# Shaping a minibinder for a Bacteroides fragilis HTH protein

We begin with a 69-residue minibinder that lays its first and third helices against its target, an HTH domain-containing protein from Bacteroides fragilis.

Here is the target: MKTLDRIRKIVQLHKLIQTERTGSSKKLSFSLNLSQRTVQLYLDELRDMGAEVLYDQIRCTYYYKNRFDIEFHLSIVVEEKNK

And here is the starting binder: SELRYLLAAAEIAEMLISGEMSLREFRRSTRRILRAASGSPRTMRLIREVAEEAIEEREEPLAAAGLPQ

Folding the sequences together gives this model.
Amino acid sequence: MKTLDRIRKIVQLHKLIQTERTGSSKKLSFSLNLSQRTVQLYLDELRDMGAEVLYDQIRCTYYYKNRFDIEFHLSIVVEEKNK
Amino acid sequence: SELRYLLAAAEIAEMLISGEMSLREFRRSTRRILRAASGSPRTMRLIREVAEEAIEEREEPLAAAGLPQ
Repeated sequence: MKTLDRIRKIVQLHKLIQTERTGSSKKLSFSLNLSQRTVQLYLDELRDMGAEVLYDQIRCTYYYKNRFDIEFHLSIVVEEKNK
Repeated sequence: SELRYLLAAAEIAEMLISGEMSLREFRRSTRRILRAASGSPRTMRLIREVAEEAIEEREEPLAAAGLPQ
């Protein structure tokens, strides 16, 4: 498995959470072609970045409780280190 | 966290592959991300892998061309 492919799946997961269209971790596992354990590991990686990822049992979706955006984080990372 | 650097690398990789970013600008942006990640040799290695894989994917034969996404 290529490194870029792994990161693509993390980005896909992020977008599904952002749009609140994930389903359960089992459904995510099927949709992303990942083990449920790997799905949980990726959720934890997003949390390590400061995302507050919660699960809504009624809507059957993960969602961000805080404002969290990869595009926003890219801008911060590049500017902080290069200035 | 090291994931944010990898996400940054992947984002510009997608821009390179889609044609939104030139190879010249891609290499410049990759260097900036590598400098930001200089505290982690493992993270720097992964960023380089992503960049190399992105360049390879962009240069694949045109038989896969025609996906304007």

On the binder's first helix, Leu3, Leu6, Leu7 and Ala10 cover a hydrophobic patch that includes target Ile7, Ile10 and Met49. On the third, Val50 and Glu53 sit against target Thr3 and Leu4. Both helices reach target Arg8, through salt bridges from binder Glu14 and Glu57.

Every structure and outcome we discuss comes from computation rather than experiment. Each variant is compared with the best design so far, which we call the template.

## 1. R35E

We first reverse a charge with R35E, and the variant scores level with the template. Position 35 is on the binder's second helix, where neither arginine nor glutamate keeps a lasting contact with the target. The pose moves, without apparent benefit, so we keep arginine.

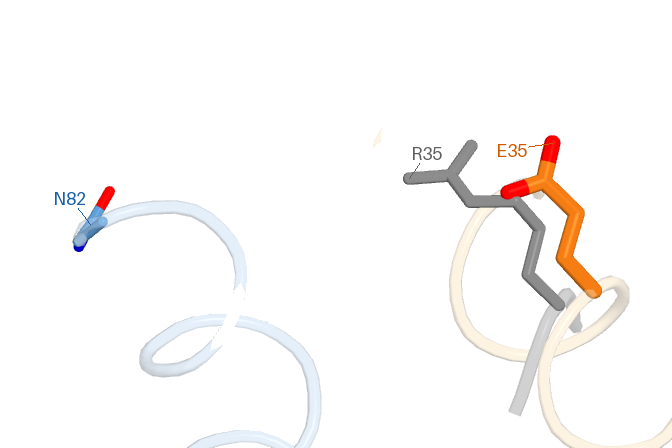
R35E and target Asn82, with the old side chain in gray, the new one in orange and the target in blue. Throughout, dashed lines are the polar contacts of just the one model drawn; the text goes by what most predictions agree on, which may be fewer bonds.

## 2. S1K

S1K, at the binder's N-terminus, is expected to hurt. Serine only grazes target Met49, and the longer, positive lysine does the same, so the contacts leave the drop unexplained. Serine stays.

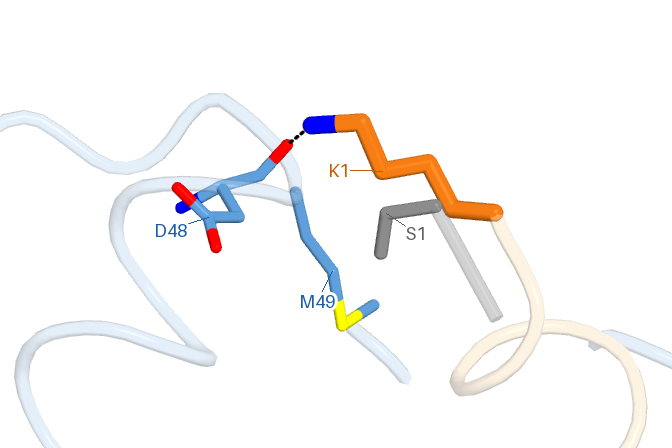
S1K beside target Asp48 and Met49.

## 3. A13F

With A13F in the first helix, the design scores below the template. Both side chains rest on target Leu4, but their neighbors respond: binder Leu7 gains target Ile7 and Ile10, while binder Ala10 loses Ile7. The bulky ring may disturb how the helix seats, and we retain alanine.

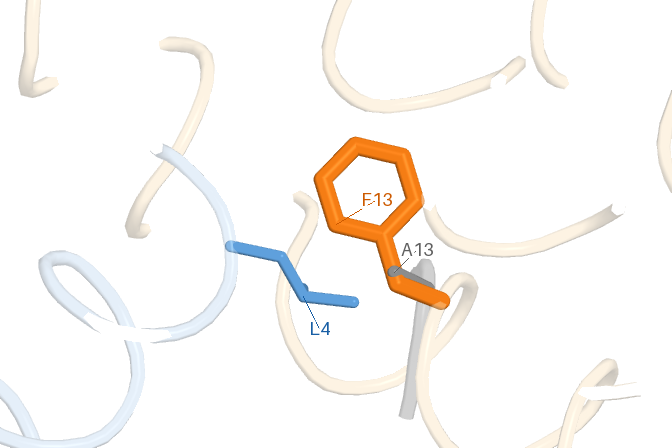
A13F with target Leu4.

## 4. E49I

On the third helix, E49I is expected to make little difference. Glutamate hydrogen-bonds to target Thr3, whereas isoleucine merely brushes it, and binder Val50 comes off target Leu4. That hydrogen bond seems dispensable, but the change gains nothing and is set aside.

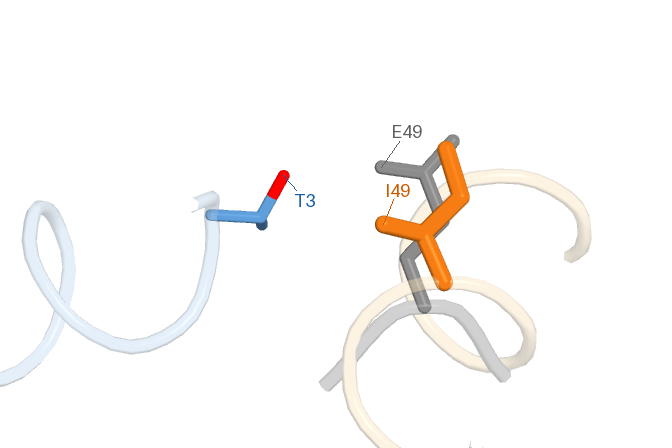
E49I next to target Thr3.

## 5. E57I

The same substitution farther along the helix, E57I, scores below the template. The salt bridge to target Arg8 gives way to packing against target Met1, and binder Ser1 settles onto target Met49. Those contacts apparently cannot replace the charge pair, so Glu57 remains.

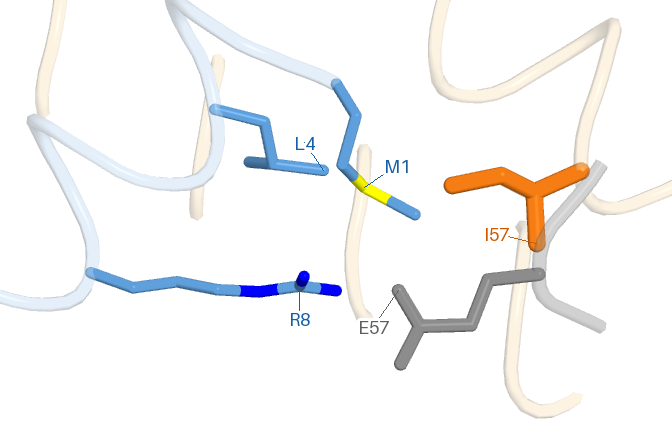
E57I among target Met1, Leu4 and Arg8.

## 6. L3W

Back on the first helix, L3W scores about the same as the template. Leucine lies against target Ile10, Leu46 and Met49. Tryptophan trades the Leu46 contact for packing and a hydrogen bond with target Glu45, while binder Tyr5 loses target Val77. There seems to be room for a larger hydrophobic residue, but no reward, and we keep leucine.

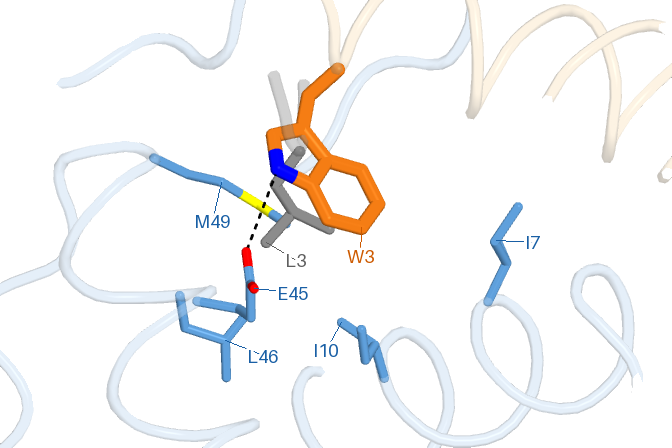
L3W with target Ile7, Ile10, Glu45, Leu46 and Met49.

## 7. A13E/V50E

Now take a pair, A13E/V50E, which is expected to hurt badly. In the template, binder Ala13 and Val50 meet target Leu4 from the first and third helices, and Val50 also touches target Thr3. With the glutamates, the binder cannot be placed reliably. Burying charge around a leucine is a plausible cause, though we cannot single out either change. Neither goes forward.

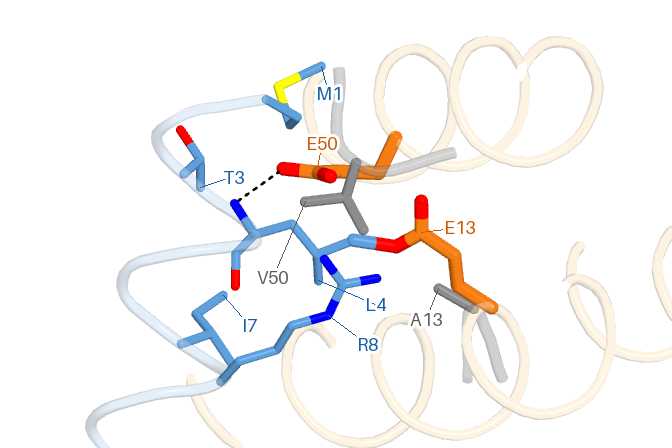
A13E/V50E with target Met1, Thr3, Leu4, Ile7 and Arg8.

## 8. E14R/V50S

E14R/V50S scores below the template. Binder position 14 loses its salt bridge to target Arg8 and finds no stable partner, while Ser50 keeps target Leu4 but gives up Thr3. The binder repositions: its Leu3 gains target His14 and Phe68, and its Leu7 gains target Val11, but its Tyr5 and Ala10 lose their packing. Charge repulsion and a smaller, polar residue at 50 could both contribute. We discard the pair.

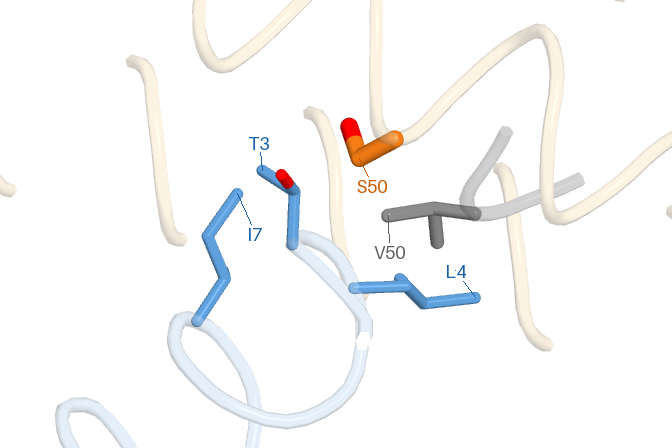
V50S with target Thr3, Leu4 and Ile7.

## 9. P61A

P61A, late in the third helix, is expected to help. Neither residue holds on to the target, so contacts offer no explanation. Proline interrupts a helix's backbone hydrogen bonding, and alanine may simply steady the helix that carries binder Glu53 and Glu57. This variant becomes our template.

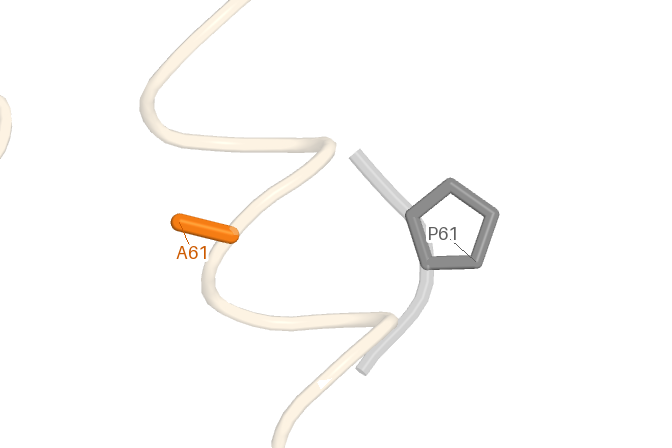
P61A, with the old binder overlaid on the new pose and no target residue near enough to draw.

## 10. E57L

Next comes E57L, which scores below the new template. Leucine only skims target Leu4 and Arg8, where glutamate made a salt bridge to the arginine. A bridge appearing between binder Arg4 and target Glu80 does not make up the difference. Together with isoleucine, this suggests that position 57 needs its charge, and we leave it alone.

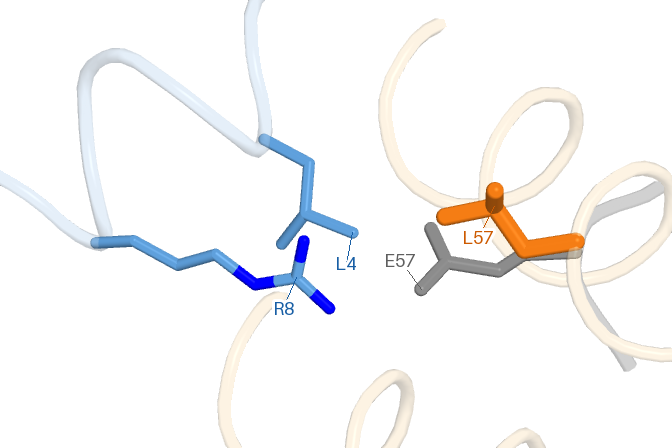
E57L near target Leu4 and Arg8.

## 11. L46W

Enlarging a third-helix residue with L46W is expected to hurt. Binder Leu46 nestles against target Thr3, but tryptophan makes only glancing contact with Thr3 and Arg6 of the target. The rigid ring probably fits this spot less well, so leucine stays.

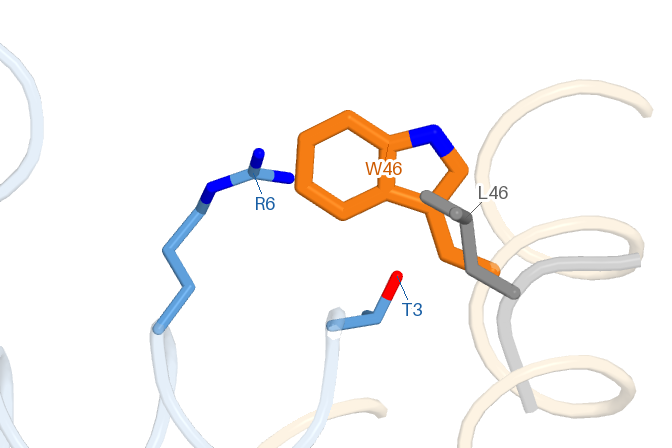
L46W beside target Thr3 and Arg6.

## 12. E14T

E14T scores far below the template. On the first helix, the salt bridge to target Arg8 becomes a hydrogen bond, the pose shifts, and binder Glu57 loses its own bridge to that arginine. Binder Ala10 also leaves target Ile7. New contacts form, including a salt bridge from binder Arg42 to target Asp48, without rescuing the design. We keep Glu14, which appears to help hold both helices in register.

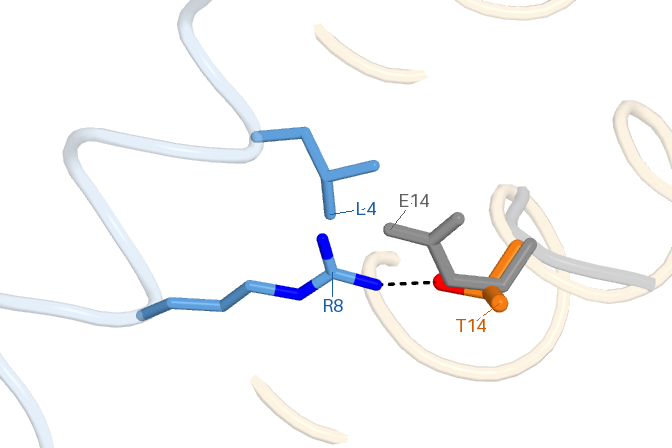
E14T with target Leu4 and Arg8, the old binder superimposed on the new pose.

## 13. E53M

Turning to E53M, we find a change expected to hurt severely. From the third helix, Glu53 lies against target Lys2 and Thr3 and hydrogen-bonds to the backbone of Thr3 and Leu4. With methionine, no dependable pose emerges. A carboxylate suits the exposed amide groups at the start of a helix, so Glu53 probably caps the target's helix in a way methionine cannot. The template stands.

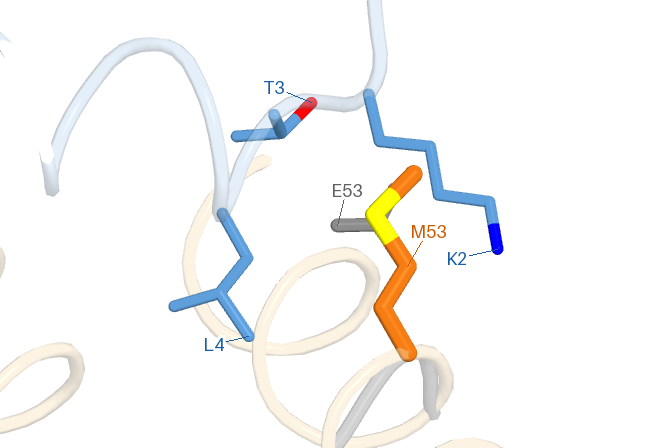
E53M with target Lys2, Thr3 and Leu4, the variant placed on the earlier design's pose.

## 14. R4V/L6V

The first-helix pair R4V/L6V scores below the template. Binder Arg4 lightly touches target Met49 and Val77, and Val4 has no lasting contact. Binder Val6 keeps leucine's contact with target Ile7 and adds Met49. Elsewhere, binder Arg32 and Glu49 gain contacts, but Ala13 loses target Leu4. That loss, or valine's modest taste for helices, may matter, though the changes cannot be separated. We take neither.

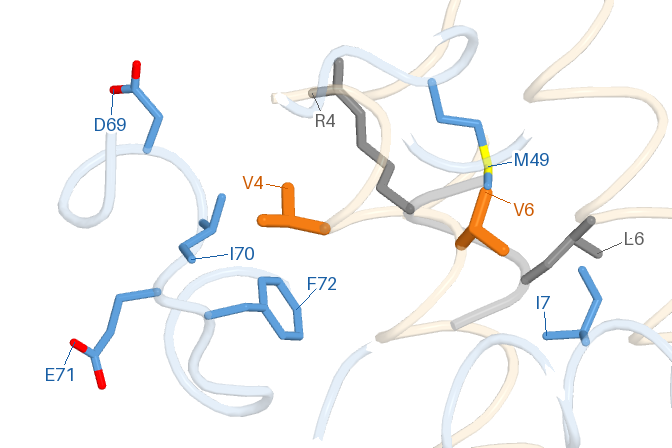
R4V/L6V with target Ile7, Met49, Asp69, Ile70, Glu71 and Phe72.

## 15. R4P

R4P scores above the template. Arginine's faint contacts with target Met49 and Val77 shrink to a faint contact with Met49, which hardly explains a gain. Proline is often comfortable in a helix's first turn, and here it may stiffen the backbone beside binder Leu3. We carry it forward with P61A.

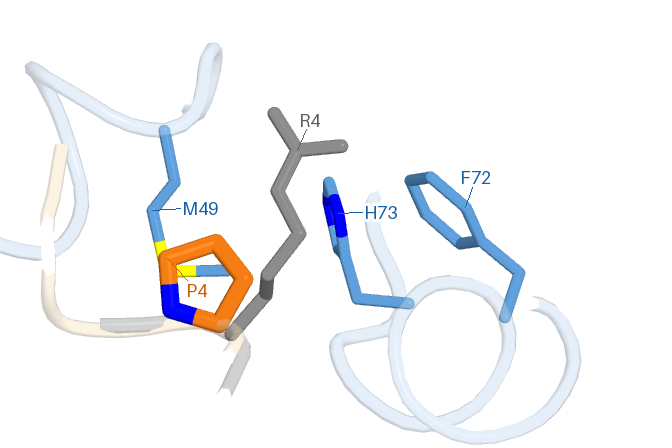
R4P with target Met49, Phe72 and His73.

## 16. A8R/A54G

Together, A8R/A54G are expected to help. Position 8, on the binder's first helix, makes no stable target contact before or after, and position 54, on the third, just grazes target Leu4 either way. The pose does shift, so the benefit may come from how the whole binder sits, but we cannot credit either change alone. Both join the template.

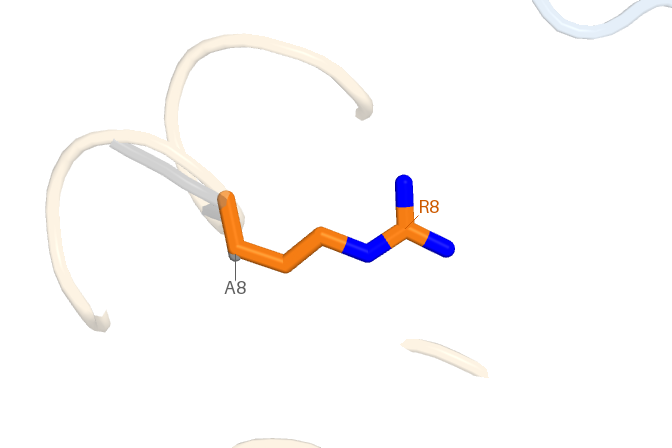
A8R, with the old binder laid over the new pose and no target residue within drawing range.

## 17. A10L/E11G

A10L/E11G, in the first helix, scores on a par with the template. Binder Ala10 now rests on target Ile7 and Phe72, while leucine reaches target Leu4, Ile7 and Arg8. Binder Glu11 lies against target Phe72 and His73 and hydrogen-bonds to the His73 backbone; glycine retains only a light touch on Phe72. Gains on the target's helix may offset losses on its loop. The template is unchanged.

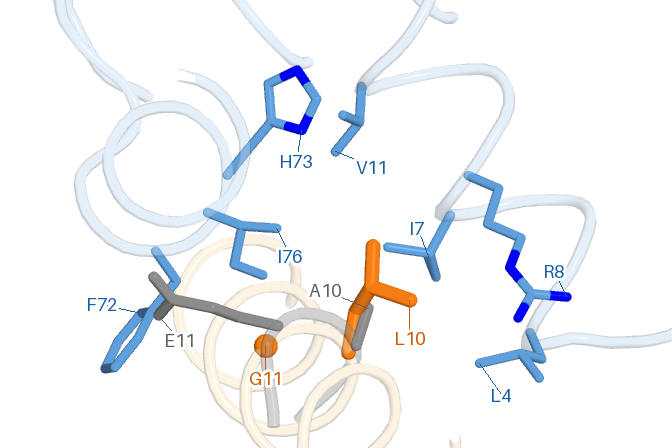
A10L/E11G among target Leu4, Ile7, Arg8, Val11, Phe72, His73 and Ile76.

## 18. E20V

In a binder loop, E20V is expected neither to help nor to hurt. Glutamate scarcely reaches target Leu74, and valine makes no persistent contact. The position seems peripheral, and we keep glutamate.

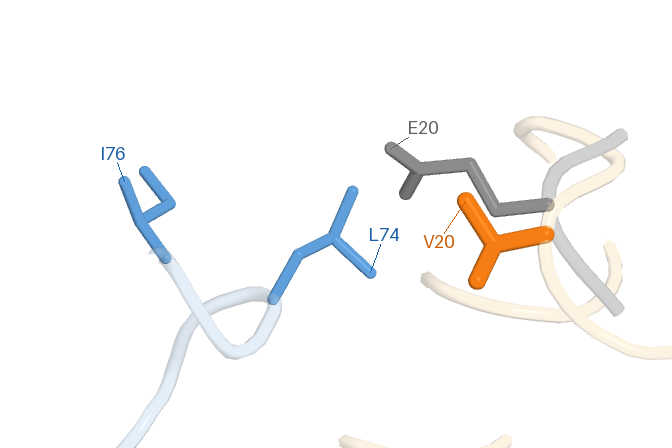
E20V near target Leu74 and Ile76.

## What this target asks of a binder

Our best design carries R4P/A8R/A54G/P61A and scores far above the start, with a confidently predicted interface.

Here is its sequence: SELPYLLRAAEIAEMLISGEMSLREFRRSTRRILRAASGSPRTMRLIREVAEEGIEEREEALAAAGLPQ

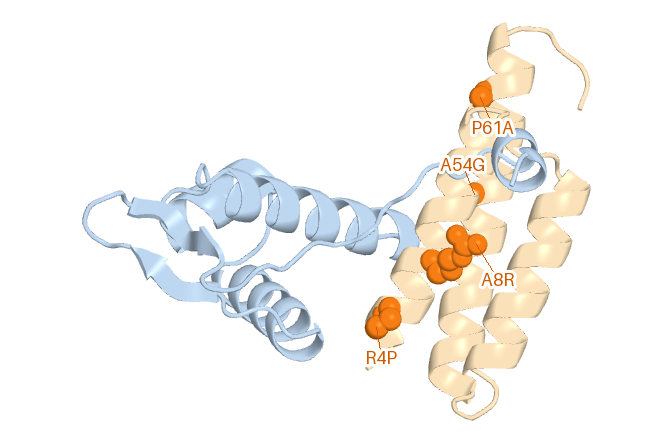
The final complex, with the target in pale blue, the binder in pale orange and side chains that differ from the start as orange spheres.

Notice that none of the retained changes makes a substantial target contact. The predictions favor adjusting the binder around its interface, perhaps through helix stability and seating, while preserving the central contacts.

Above all, they favor acidic side chains at binder position 53, facing the backbone of target Thr3 and Leu4, and at positions 14 and 57, facing target Arg8. In the final model, binder Glu56 also pairs with target Lys2.

They also favor a nonpolar face. Binder Leu3, Leu6, Leu7 and Ala10 cover target Ile7, Ile10, Met49 and Ile70, and binder Val50 meets target Thr3 and Leu4. Binder Glu11 and Met15 extend the interface along the target loop from Phe72 to Leu74, although no variant isolates their contribution.

Finally, the predictions argue against removing the charge at binder positions 14, 53 or 57, against large aromatic rings at 13 or 46, and, on the evidence of paired changes only, against polar or charged residues at 50.